# Designing a minibinder for a Bacteroidota N-acetyltransferase

The target is an N-acetyltransferase from Bacteroidota.

Target sequence: MNVKILKIETDDLVNAEILDIKSVKVNLPSITDGWRFNFKKHSKETGHETYILVSEETPDIIEGCLIFEMKSKIEPYMAFVEVAPHNRGDSRKYDKVAGCLIAFACRLSFKYGKDDYLGYLAFDVLEEEQENQIKLMAVYSTKYYALRYGETTMIIPPVGGEKLITEFLN

Starting binder sequence: MEELPIDLTTEELALLIRIAQFGLKSKKDKKEYKKIVKKIMKKENKTKEEVIEDFKEILDELKDPELSMKIYKRERRKQ

Modelled complex:
Amino acid sequence: MNVKILKIETDDLVNAEILDIKSVKVNLPSITDGWRFNFKKHSKETGHETYILVSEETPDIIEGCLIFEMKSKIEPYMAFVEVAPHNRGDSRKYDKVAGCLIAFACRLSFKYGKDDYLGYLAFDVLEEEQENQIKLMAVYSTKYYALRYGETTMIIPPVGGEKLITEFLN
Amino acid sequence: MEELPIDLTTEELALLIRIAQFGLKSKKDKKEYKKIVKKIMKKENKTKEEVIEDFKEILDELKDPELSMKIYKRERRKQ
């Protein structure tokens, strides 16, 4: 799927692509590559659908990863999402990578969700420190229209998912 | 809460739930909140202060994540 990401150096939107790993040959990142999550391992789990984001300028460099699943076969669930370590801090090249991946997961929640789950995307915010958990949940709420559903669980409802798809995938 | 005391779109309700759970933090949400307050002032013929006091009770109810999500899903189905 073709998307636009922000190149920070030029303040310009540039072409990027979200790819299903089943349609491409790619080495997924892991902890040894400096990533928080082991996408190489988790992509092999049953029901996990793994997607990568690459820039048109550097199609061999993974800028972010997403794992989506239908939890208990009914609930659209964002199992993992991560922006590449080289897109953090002072060396950050691109912005909007996470937004594109989260919006894409919302698009999947409309594609696979049914009945009361149609267009709902669930995920868990898991941080060791409660203060950091609350801060990260606030980011998901303000940037990505998420609502709390429990102690760690957040849901992006259909109205939020539609806004994200419009903002990031068009 | 069996019925909302104020007619809200699902978008407006989602905003109030975010405010109840996390506070009014973004510039965009502050602008949208002001629009809702002005809408209700006109509809109910109330002052800004009266509407904000009424919203205090609604926001207190919406702090509960399970209740707020139940209310959101119910109101979504009406639309």
């Amino acid at each position: 799927m073709n998307v636009k990401i922000l190149k920070i150096e030029t303040d310009d939107l540039v072409n990027a692509e979200i790819l299903d790993i089943k349609s491409v040959k790619v080495n997924l990142p892991s902890i040894t590559d400096g990533w928080r999550f082991n996408f190489k391992k988790h992509s092999k789990e049953t029901g996990h659908e793994t997607y990568i984001l690459v820039s048109e300028e550097t199609p061999d460099i993974i800028e972010g990863c997403l794992i989506f699943e239908m939890k208990s076969k009914i609930e659209p669930y964002m199992a993992f999402v991560e922006v590449a370590p080289h897109n953090r801090g002072d060396s950050r090249k691109y912005d909007k990578v996470a937004g594109c991946l989260i919006a894409f997961a919302c698009r999947l929640s409309f594609k696979y969700g049914k009945d009361d789950y149609l267009g709902y995307l669930a995920f868990d915010v898991l941080e060791e420190e409660q203060e950091n958990q609350i801060k990260l949940m606030a980011v998901y709420s303000t940037k990505y229209y998420a609502l709390r559903y429990g102690e760690t669980t957040m849901i992006i409802p259909p109205v939020g998912g539609e806004k994200l798809i419009t903002e990031f995938l068009n | 809460m069996e019925e909302l005391p104020i007619d809200l779109t699902t978008e407006e309700l989602a905003l109030l739930i975010r405010i109840a759970q996390f506070g009014l933090k973004s510039k965009k949400d502050k602008k949208e909140y002001k629009k809702i307050v002005k809408k209700i002032m006109k509809k109910e013929n109330k002052t800004k202060e009266e509407v904000i006091e009424d919203f205090k009770e609604i926001l207190d109810e919406l702090k509960d994540p399970e209740l707020s999500m139940k209310i959101y899903k119910r109101e979504r189905r009406k639309q």

All structures and binding effects described here come from computational prediction, not laboratory measurement.

## Arginine 76 to methionine

Binder Arg76, in helix 4, rests against the target's Pro158. What methionine produces here is weaker predicted binding, so the starting design remains the running best. Met76 only grazes the proline, and the looser fit may explain the loss.

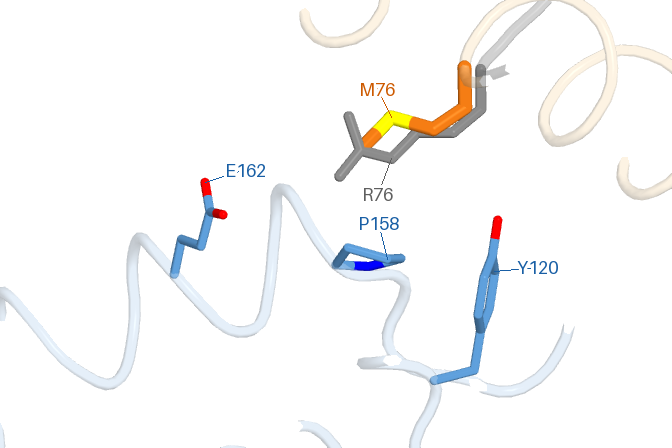
Arginine 76 to methionine near target Tyr120, Pro158 and Glu162, with the old side chain gray, the new one orange and target residues blue. Only one of the repeated predictions is pictured each time, with dashes for its possible hydrogen bonds; the text counts only contacts that most of the models share.

## Phenylalanine 22 to leucine

Binder Phe22, in helix 1, nestles among target Met137, Ala138, Ser141, Arg148 and Met154. The leucine form is predicted to grip the target far less tightly and is dropped. No reliable complex emerges. Leucine is hydrophobic too, but probably cannot fill the space as a flat ring does.

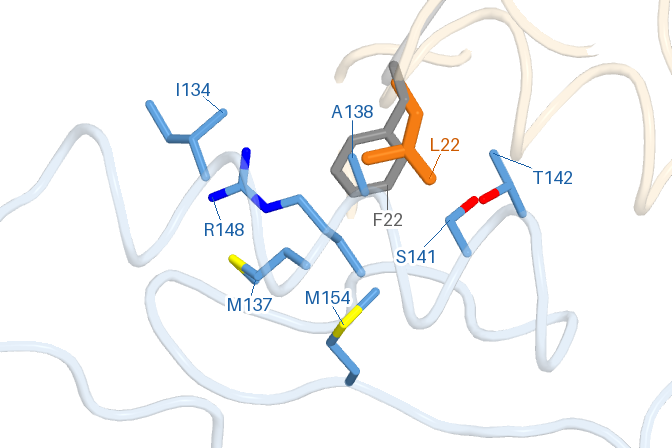
Phenylalanine 22 to leucine, overlaid on the earlier design, near target Met137, Ala138, Ser141 and Met154.

## Glutamate 11 to tryptophan, tyrosine 72 to leucine, arginine 77 to lysine

In binder helix 1, Glu11 touches target Val159 and forms a salt bridge with Lys163. In helix 4, Tyr72 contacts target Tyr120, Pro157 and Val159, while Arg77 pairs with Asp116. This candidate engages the target more strongly in the prediction and becomes the running best, carrying all three replacements forward.

Trp11 gives up the salt bridge but lies against target Tyr145, Val159 and Lys163. Leu72 keeps only Pro157, and Lys77 still pairs with Asp116. Elsewhere, binder Lys28 and Arg76 gain salt bridges to target Glu167 and Glu162 respectively, binder Met69 reaches Tyr120, and binder Pro65 leaves Arg148. The broad tryptophan ring may bury more surface, but its contribution is not isolated.

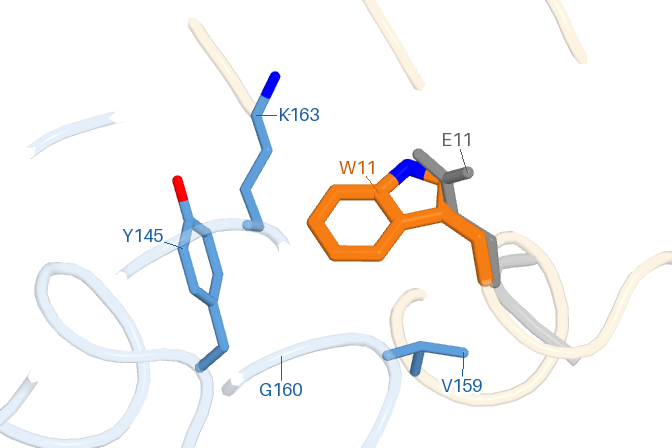
Glutamate 11 to tryptophan near target Tyr145, Val159 and Lys163.

## Lysine 73 to glutamate

Binder Lys73, in helix 4, leans on target Tyr120. Predicted binding strength for the glutamate variant seems lower than for the running best, so lysine stays. Glu73 keeps the contact and adds a hydrogen bond to Tyr120, but puts a negative charge near target Asp116. That repulsion, along with the lost salt bridge from binder Arg76 to Glu162, plausibly outweighs the new bond.

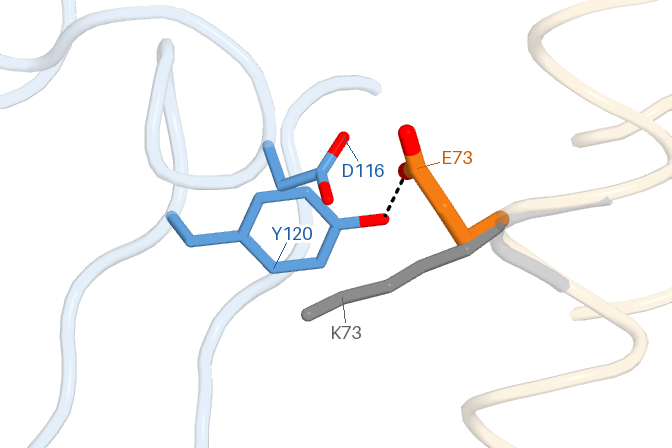
Lysine 73 to glutamate near target Asp116 and Tyr120.

## Glutamine 21 to glutamate

Binder Gln21, in helix 1, lies against target Arg148 and hydrogen-bonds to its backbone. The predicted effect of glutamate on binding is strongly detrimental, and the replacement is discarded. The candidate finds no dependable placement. Glutamate has nearly the same shape but cannot donate a hydrogen bond, which may matter more than any attraction to the arginine.

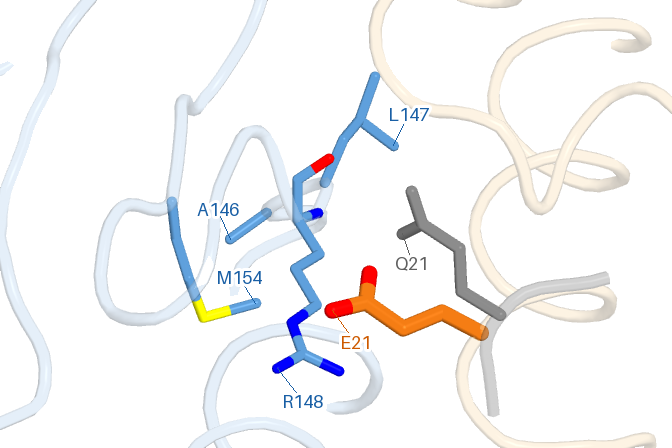
Glutamine 21 to glutamate, overlaid on the earlier design, near target Leu147 and Arg148.

## Isoleucine 17 to valine, glutamine 21 to glutamate, lysine 73 to proline

Binder Ile17, in helix 1, touches target Leu147, while Gln21 bonds to the Arg148 backbone and Lys73 meets Tyr120. With these replacements, predicted binding is sharply down against the running best, and none is kept. The arrangement on the target is uncertain. Glu21 alone already causes such a loss, so the costs of a shorter valine and a potentially helix-breaking proline remain unknown.

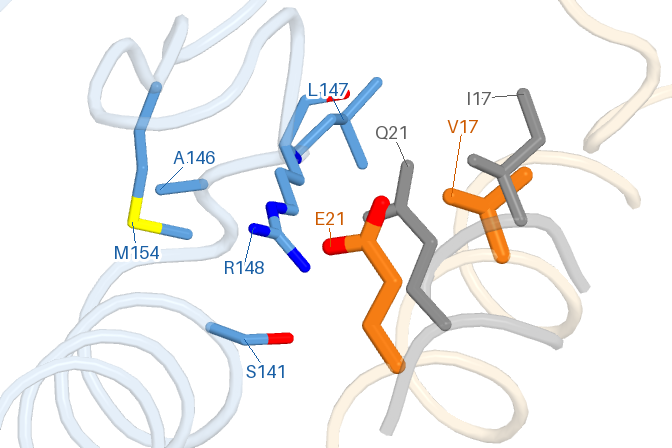
Glutamine 21 to glutamate and isoleucine 17 to valine, overlaid on the earlier design, near target Leu147 and Arg148.

## Isoleucine 17 to phenylalanine, lysine 25 to alanine, leucine 72 to phenylalanine

Binder Ile17 and Leu72 contact target Leu147 and Pro157 respectively, and Lys25, in a binder loop, has no lasting partner on the target. What this combination produces is much weaker predicted binding, and it is set aside. No credible interface forms. The added rings could crowd the surface, although tyrosine fits at 72 in the starting design, and no single replacement can be blamed.

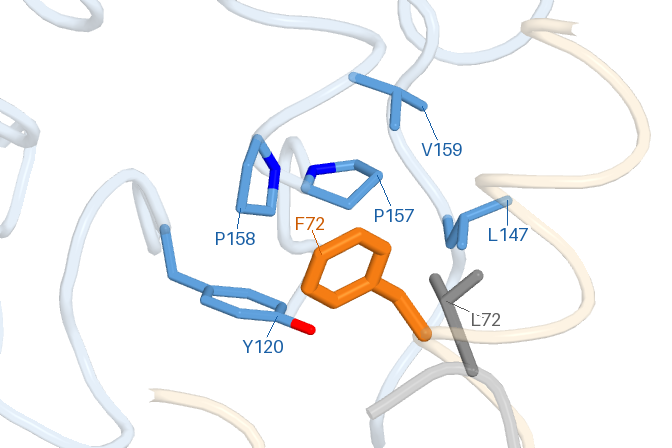
Leucine 72 to phenylalanine near target Tyr120, Pro157 and Val159.

## Arginine 18 to isoleucine

Binder Arg18, in helix 1, stretches along target Ser141, Tyr145 and Leu147 and hydrogen-bonds to the Ser141 backbone. The isoleucine form is expected to grip the target far less tightly, so arginine stays. Its docking is unresolved. A short, branched hydrocarbon probably lacks the reach for this site, and it cannot supply the hydrogen bond.

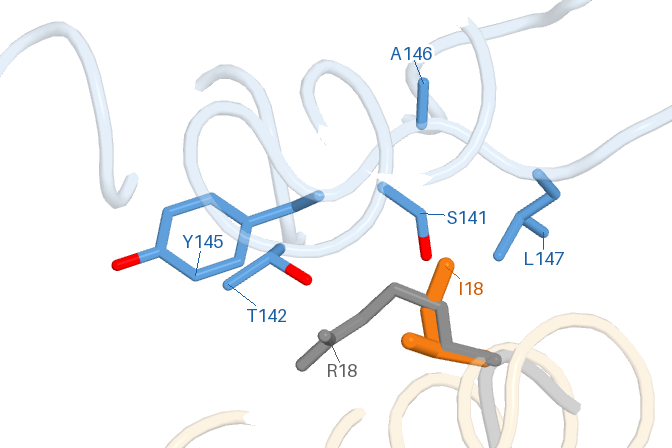
Arginine 18 to isoleucine, overlaid on the earlier design, near target Ser141, Tyr145 and Leu147.

## Lysine 77 to arginine

Binder Lys77 forms a salt bridge with target Asp116. The variant restoring arginine engages the target about as strongly as the running best in the model, and lysine is retained. Arg77 makes the same bridge, so either positive side chain seems to serve. The earlier three-replacement gain therefore probably comes from position 11, position 72 or both.

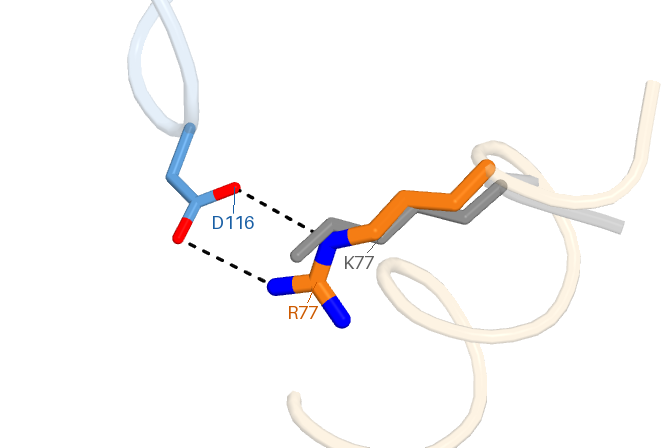
Lysine 77 to arginine beside target Asp116.

## Arginine 18 to asparagine

Binder Arg18 spans target Ser141, Tyr145 and Leu147, bonding to the serine's backbone. Predicted binding strength for the asparagine variant seems far lower than for the running best, which stands. No trustworthy complex results. Asparagine can donate hydrogen bonds but is short and uncharged, suggesting that polarity alone cannot replace arginine's length and positive tip.

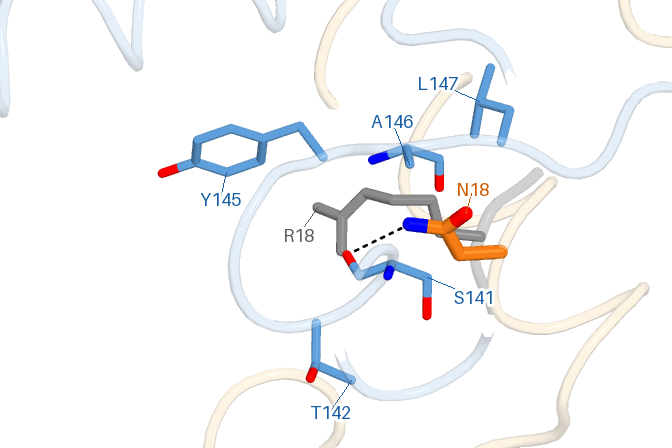
Arginine 18 to asparagine near target Ser141, Tyr145 and Leu147.

## Phenylalanine 22 to tyrosine

In the running best, binder Phe22 sits among target Met137, Ala138, Ser141 and Met154. The computed effect of tyrosine on binding is severely detrimental, and phenylalanine stays. The model cannot place this candidate with confidence. Only a hydroxyl is added, so the largely nonpolar site may lack either room or a bonding partner for it.

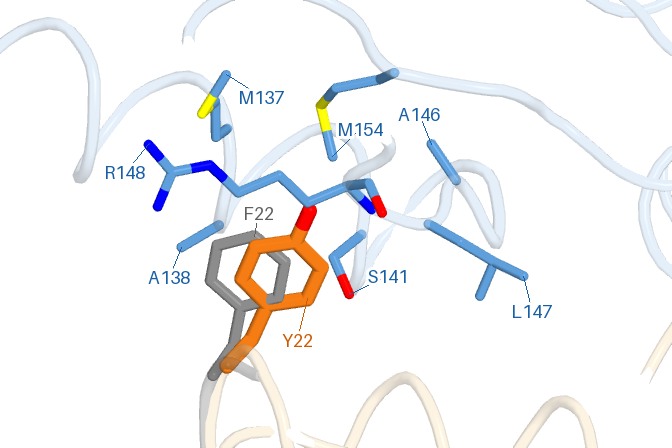
Phenylalanine 22 to tyrosine, overlaid on the earlier design, near target Met137, Ala138, Ser141 and Met154.

## Methionine 69 to phenylalanine

Binder Met69, in helix 4, contacts target Tyr120, Leu147, Tyr149 and Ile155. Phenylalanine on the binder: predicted binding is down against the running best, and methionine is kept. Phe69 touches the same residues, while binder Arg76 trades its Glu162 salt bridge for a hydrogen bond to the target's Leu118 backbone. The contacts offer no clear explanation, though flexible methionine may fit better than a rigid ring.

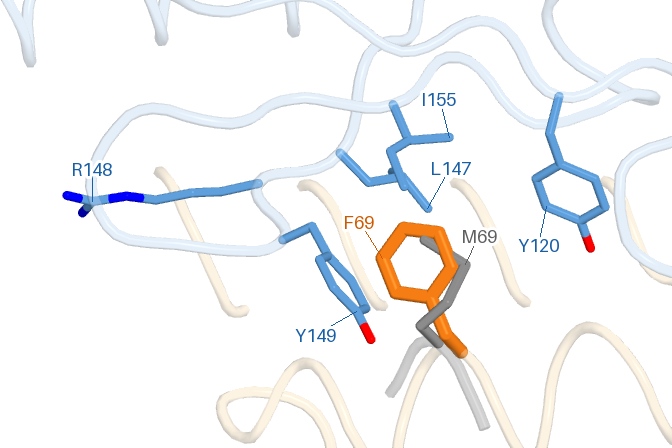
Methionine 69 to phenylalanine near target Tyr120, Leu147, Tyr149 and Ile155.

## Phenylalanine 22 to leucine, serine 26 to tyrosine, glutamate 66 to glycine

Binder Phe22 occupies the site by target Met137 and Met154. Binder Ser26, in a loop, brushes target Thr142, and Glu66, in helix 4, skims Tyr149. What these replacements produce is far weaker predicted binding, and all are dropped. No well-defined complex appears. Leu22 alone is very costly in the starting design and could account for this, leaving the other two unjudged.

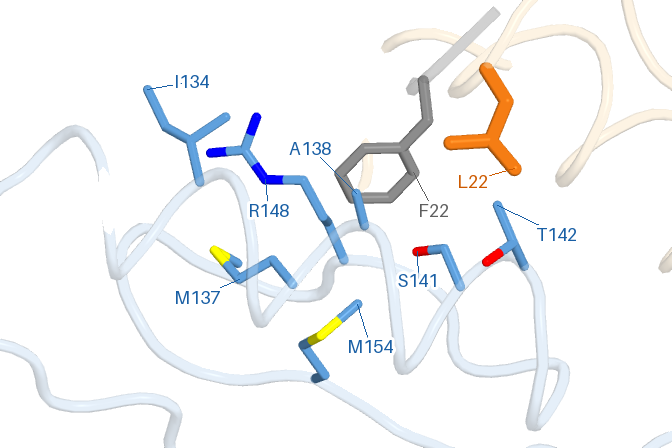
Phenylalanine 22 to leucine near target Met137, Ala138, Ser141 and Met154.

## Phenylalanine 22 to glutamate

The ring of binder Phe22 covers target Met137, Ala138, Ser141 and Met154. The glutamate form is modelled as gripping the target much less tightly and is not kept. Its position on the target is unsettled. Losing the ring while bringing a charge among nonpolar side chains is the likely cost.

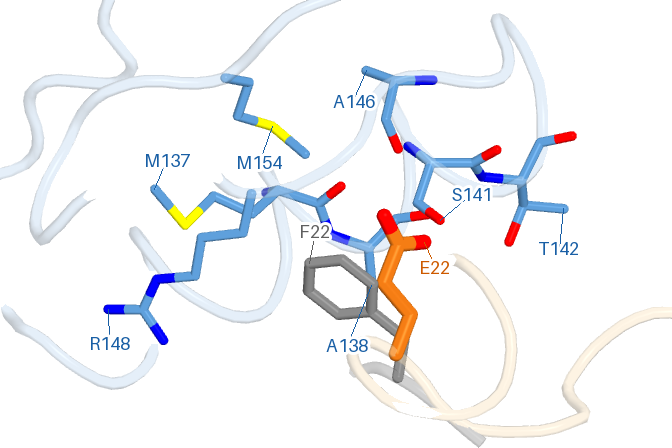
Phenylalanine 22 to glutamate, overlaid on the earlier design, near target Met137, Arg148 and Met154.

## Arginine 76 to isoleucine

Binder Arg76 now both touches target Pro158 and forms a salt bridge with Glu162. The isoleucine variant is predicted to engage the target more strongly and becomes the running best. Ile76 keeps the proline contact without the bridge, and binder Met69 loses touch with Tyr120. A compact, branched side chain may sit well on the proline ring. Hydrophobicity alone seems insufficient, since methionine fares worse here, albeit in the starting design.

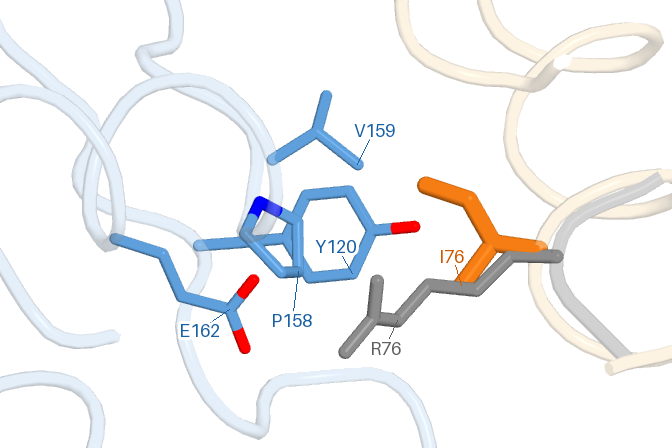
Arginine 76 to isoleucine near target Pro158 and Glu162.

## Arginine 18 to tyrosine, glutamine 21 to glutamate, serine 26 to glutamate

Binder Arg18 and Gln21 hydrogen-bond to the target backbone at Ser141 and Arg148 respectively, and Ser26 lightly touches Thr142. Computed binding strength for this candidate seems far lower than for the running best, which is unchanged. No convincing binding mode is found. Both backbone bonds are probably disrupted, but Glu21 is damaging enough alone to hide the other effects.

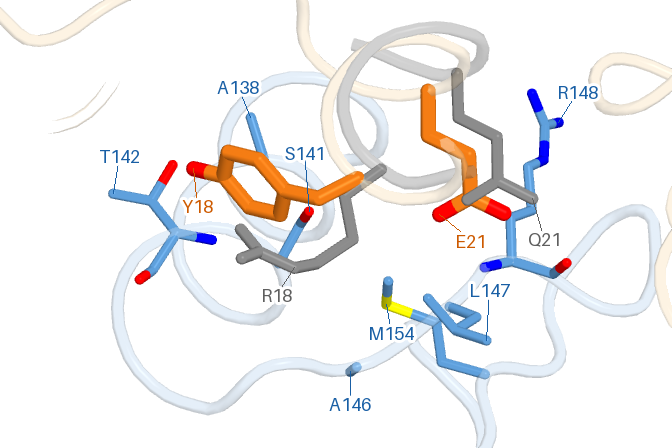
Arginine 18 to tyrosine and glutamine 21 to glutamate, overlaid on the earlier design, near target Ser141, Leu147 and Arg148.

## Leucine 72 to glutamine

Binder Leu72 rests on target Pro157. The predicted effect of glutamine on binding is strongly detrimental, so leucine remains. The interface can no longer be modelled reliably. A polar amide likely suits the proline's hydrocarbon face less well than leucine or the original tyrosine ring.

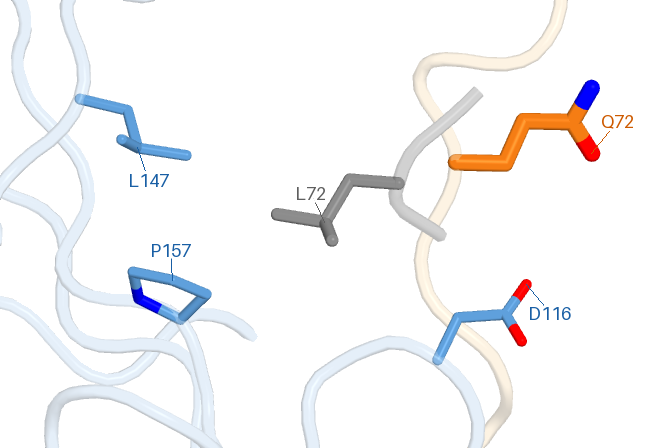
Leucine 72 to glutamine, overlaid on the earlier design, near target Leu147 and Pro157.

## Threonine 10 to alanine, tryptophan 11 to glutamate, phenylalanine 22 to threonine

In binder helix 1, Thr10 grazes target Val159, Trp11 covers Tyr145, Val159 and Lys163, and Phe22 contacts Met137, Ala138, Ser141, Arg148 and Met154. With these replacements, predicted binding is far down against the running best, and none is adopted.

Ala10 still grazes Val159. Glu11 regains the Lys163 salt bridge but touches neither Tyr145 nor Val159, Thr22 reaches only Ser141, and binder Arg18 loses its backbone hydrogen bond. Removing both aromatic rings probably strips away too much packing, though their shares cannot be separated.

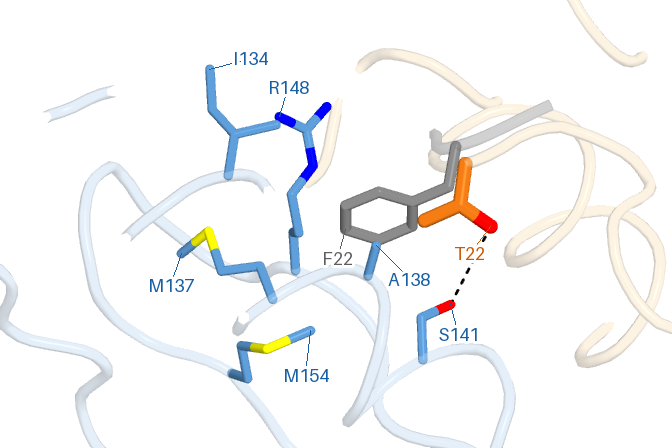
Phenylalanine 22 to threonine near target Met137, Ser141, Arg148 and Met154.

## The resulting design

The best design overall carries glutamate 11 to tryptophan, tyrosine 72 to leucine, arginine 76 to isoleucine and arginine 77 to lysine. It is predicted to bind far better than the starting design, with a confidently modelled interface.

Final binder sequence: MEELPIDLTTWELALLIRIAQFGLKSKKDKKEYKKIVKKIMKKENKTKEEVIEDFKEILDELKDPELSMKILKREIKKQ

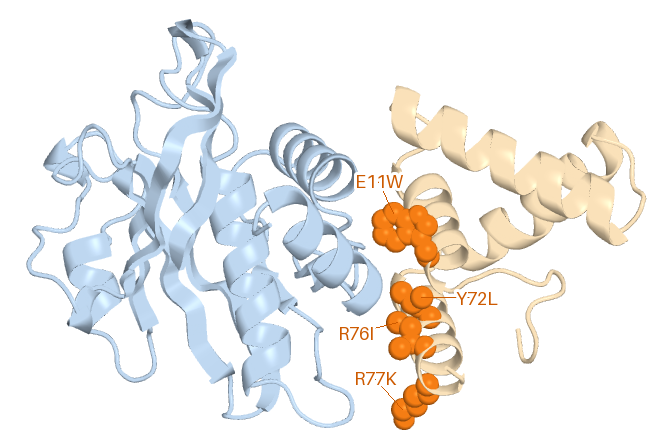
The whole final complex, with the target pale blue, the binder pale orange and side chains that differ from the start as orange spheres.

## What this target wants from a binder

In binder helix 1, the predictions favor phenylalanine at 22, against target Met137 and Met154, with arginine at 18 and glutamine at 21 hydrogen-bonding to the target backbone. Trp11 over target Tyr145, Val159 and Lys163 belongs to the favored design, as do Ile17 on Leu147 and, in helix 2, Lys28 bonding to Tyr145 and Glu167. None of these three is tested alone.

In helix 4, the predictions favor nonpolar side chains of moderate size: methionine at 69 against target Leu147, Tyr149 and Ile155, leucine at 72 on Pro157, and isoleucine at 76 on Pro158. Near target Asp116 they favor positive charge, with lysine at 73 and either lysine or arginine at 77.

They disfavor smaller, charged or hydroxyl-bearing substitutes at binder position 22, short side chains at 18, glutamate at 21 or 73, phenylalanine at 69, glutamine at 72 and, in the starting design, methionine at 76. Salt bridges are not always worth preserving: both predicted improvements give one up at a position that takes a hydrophobic side chain instead.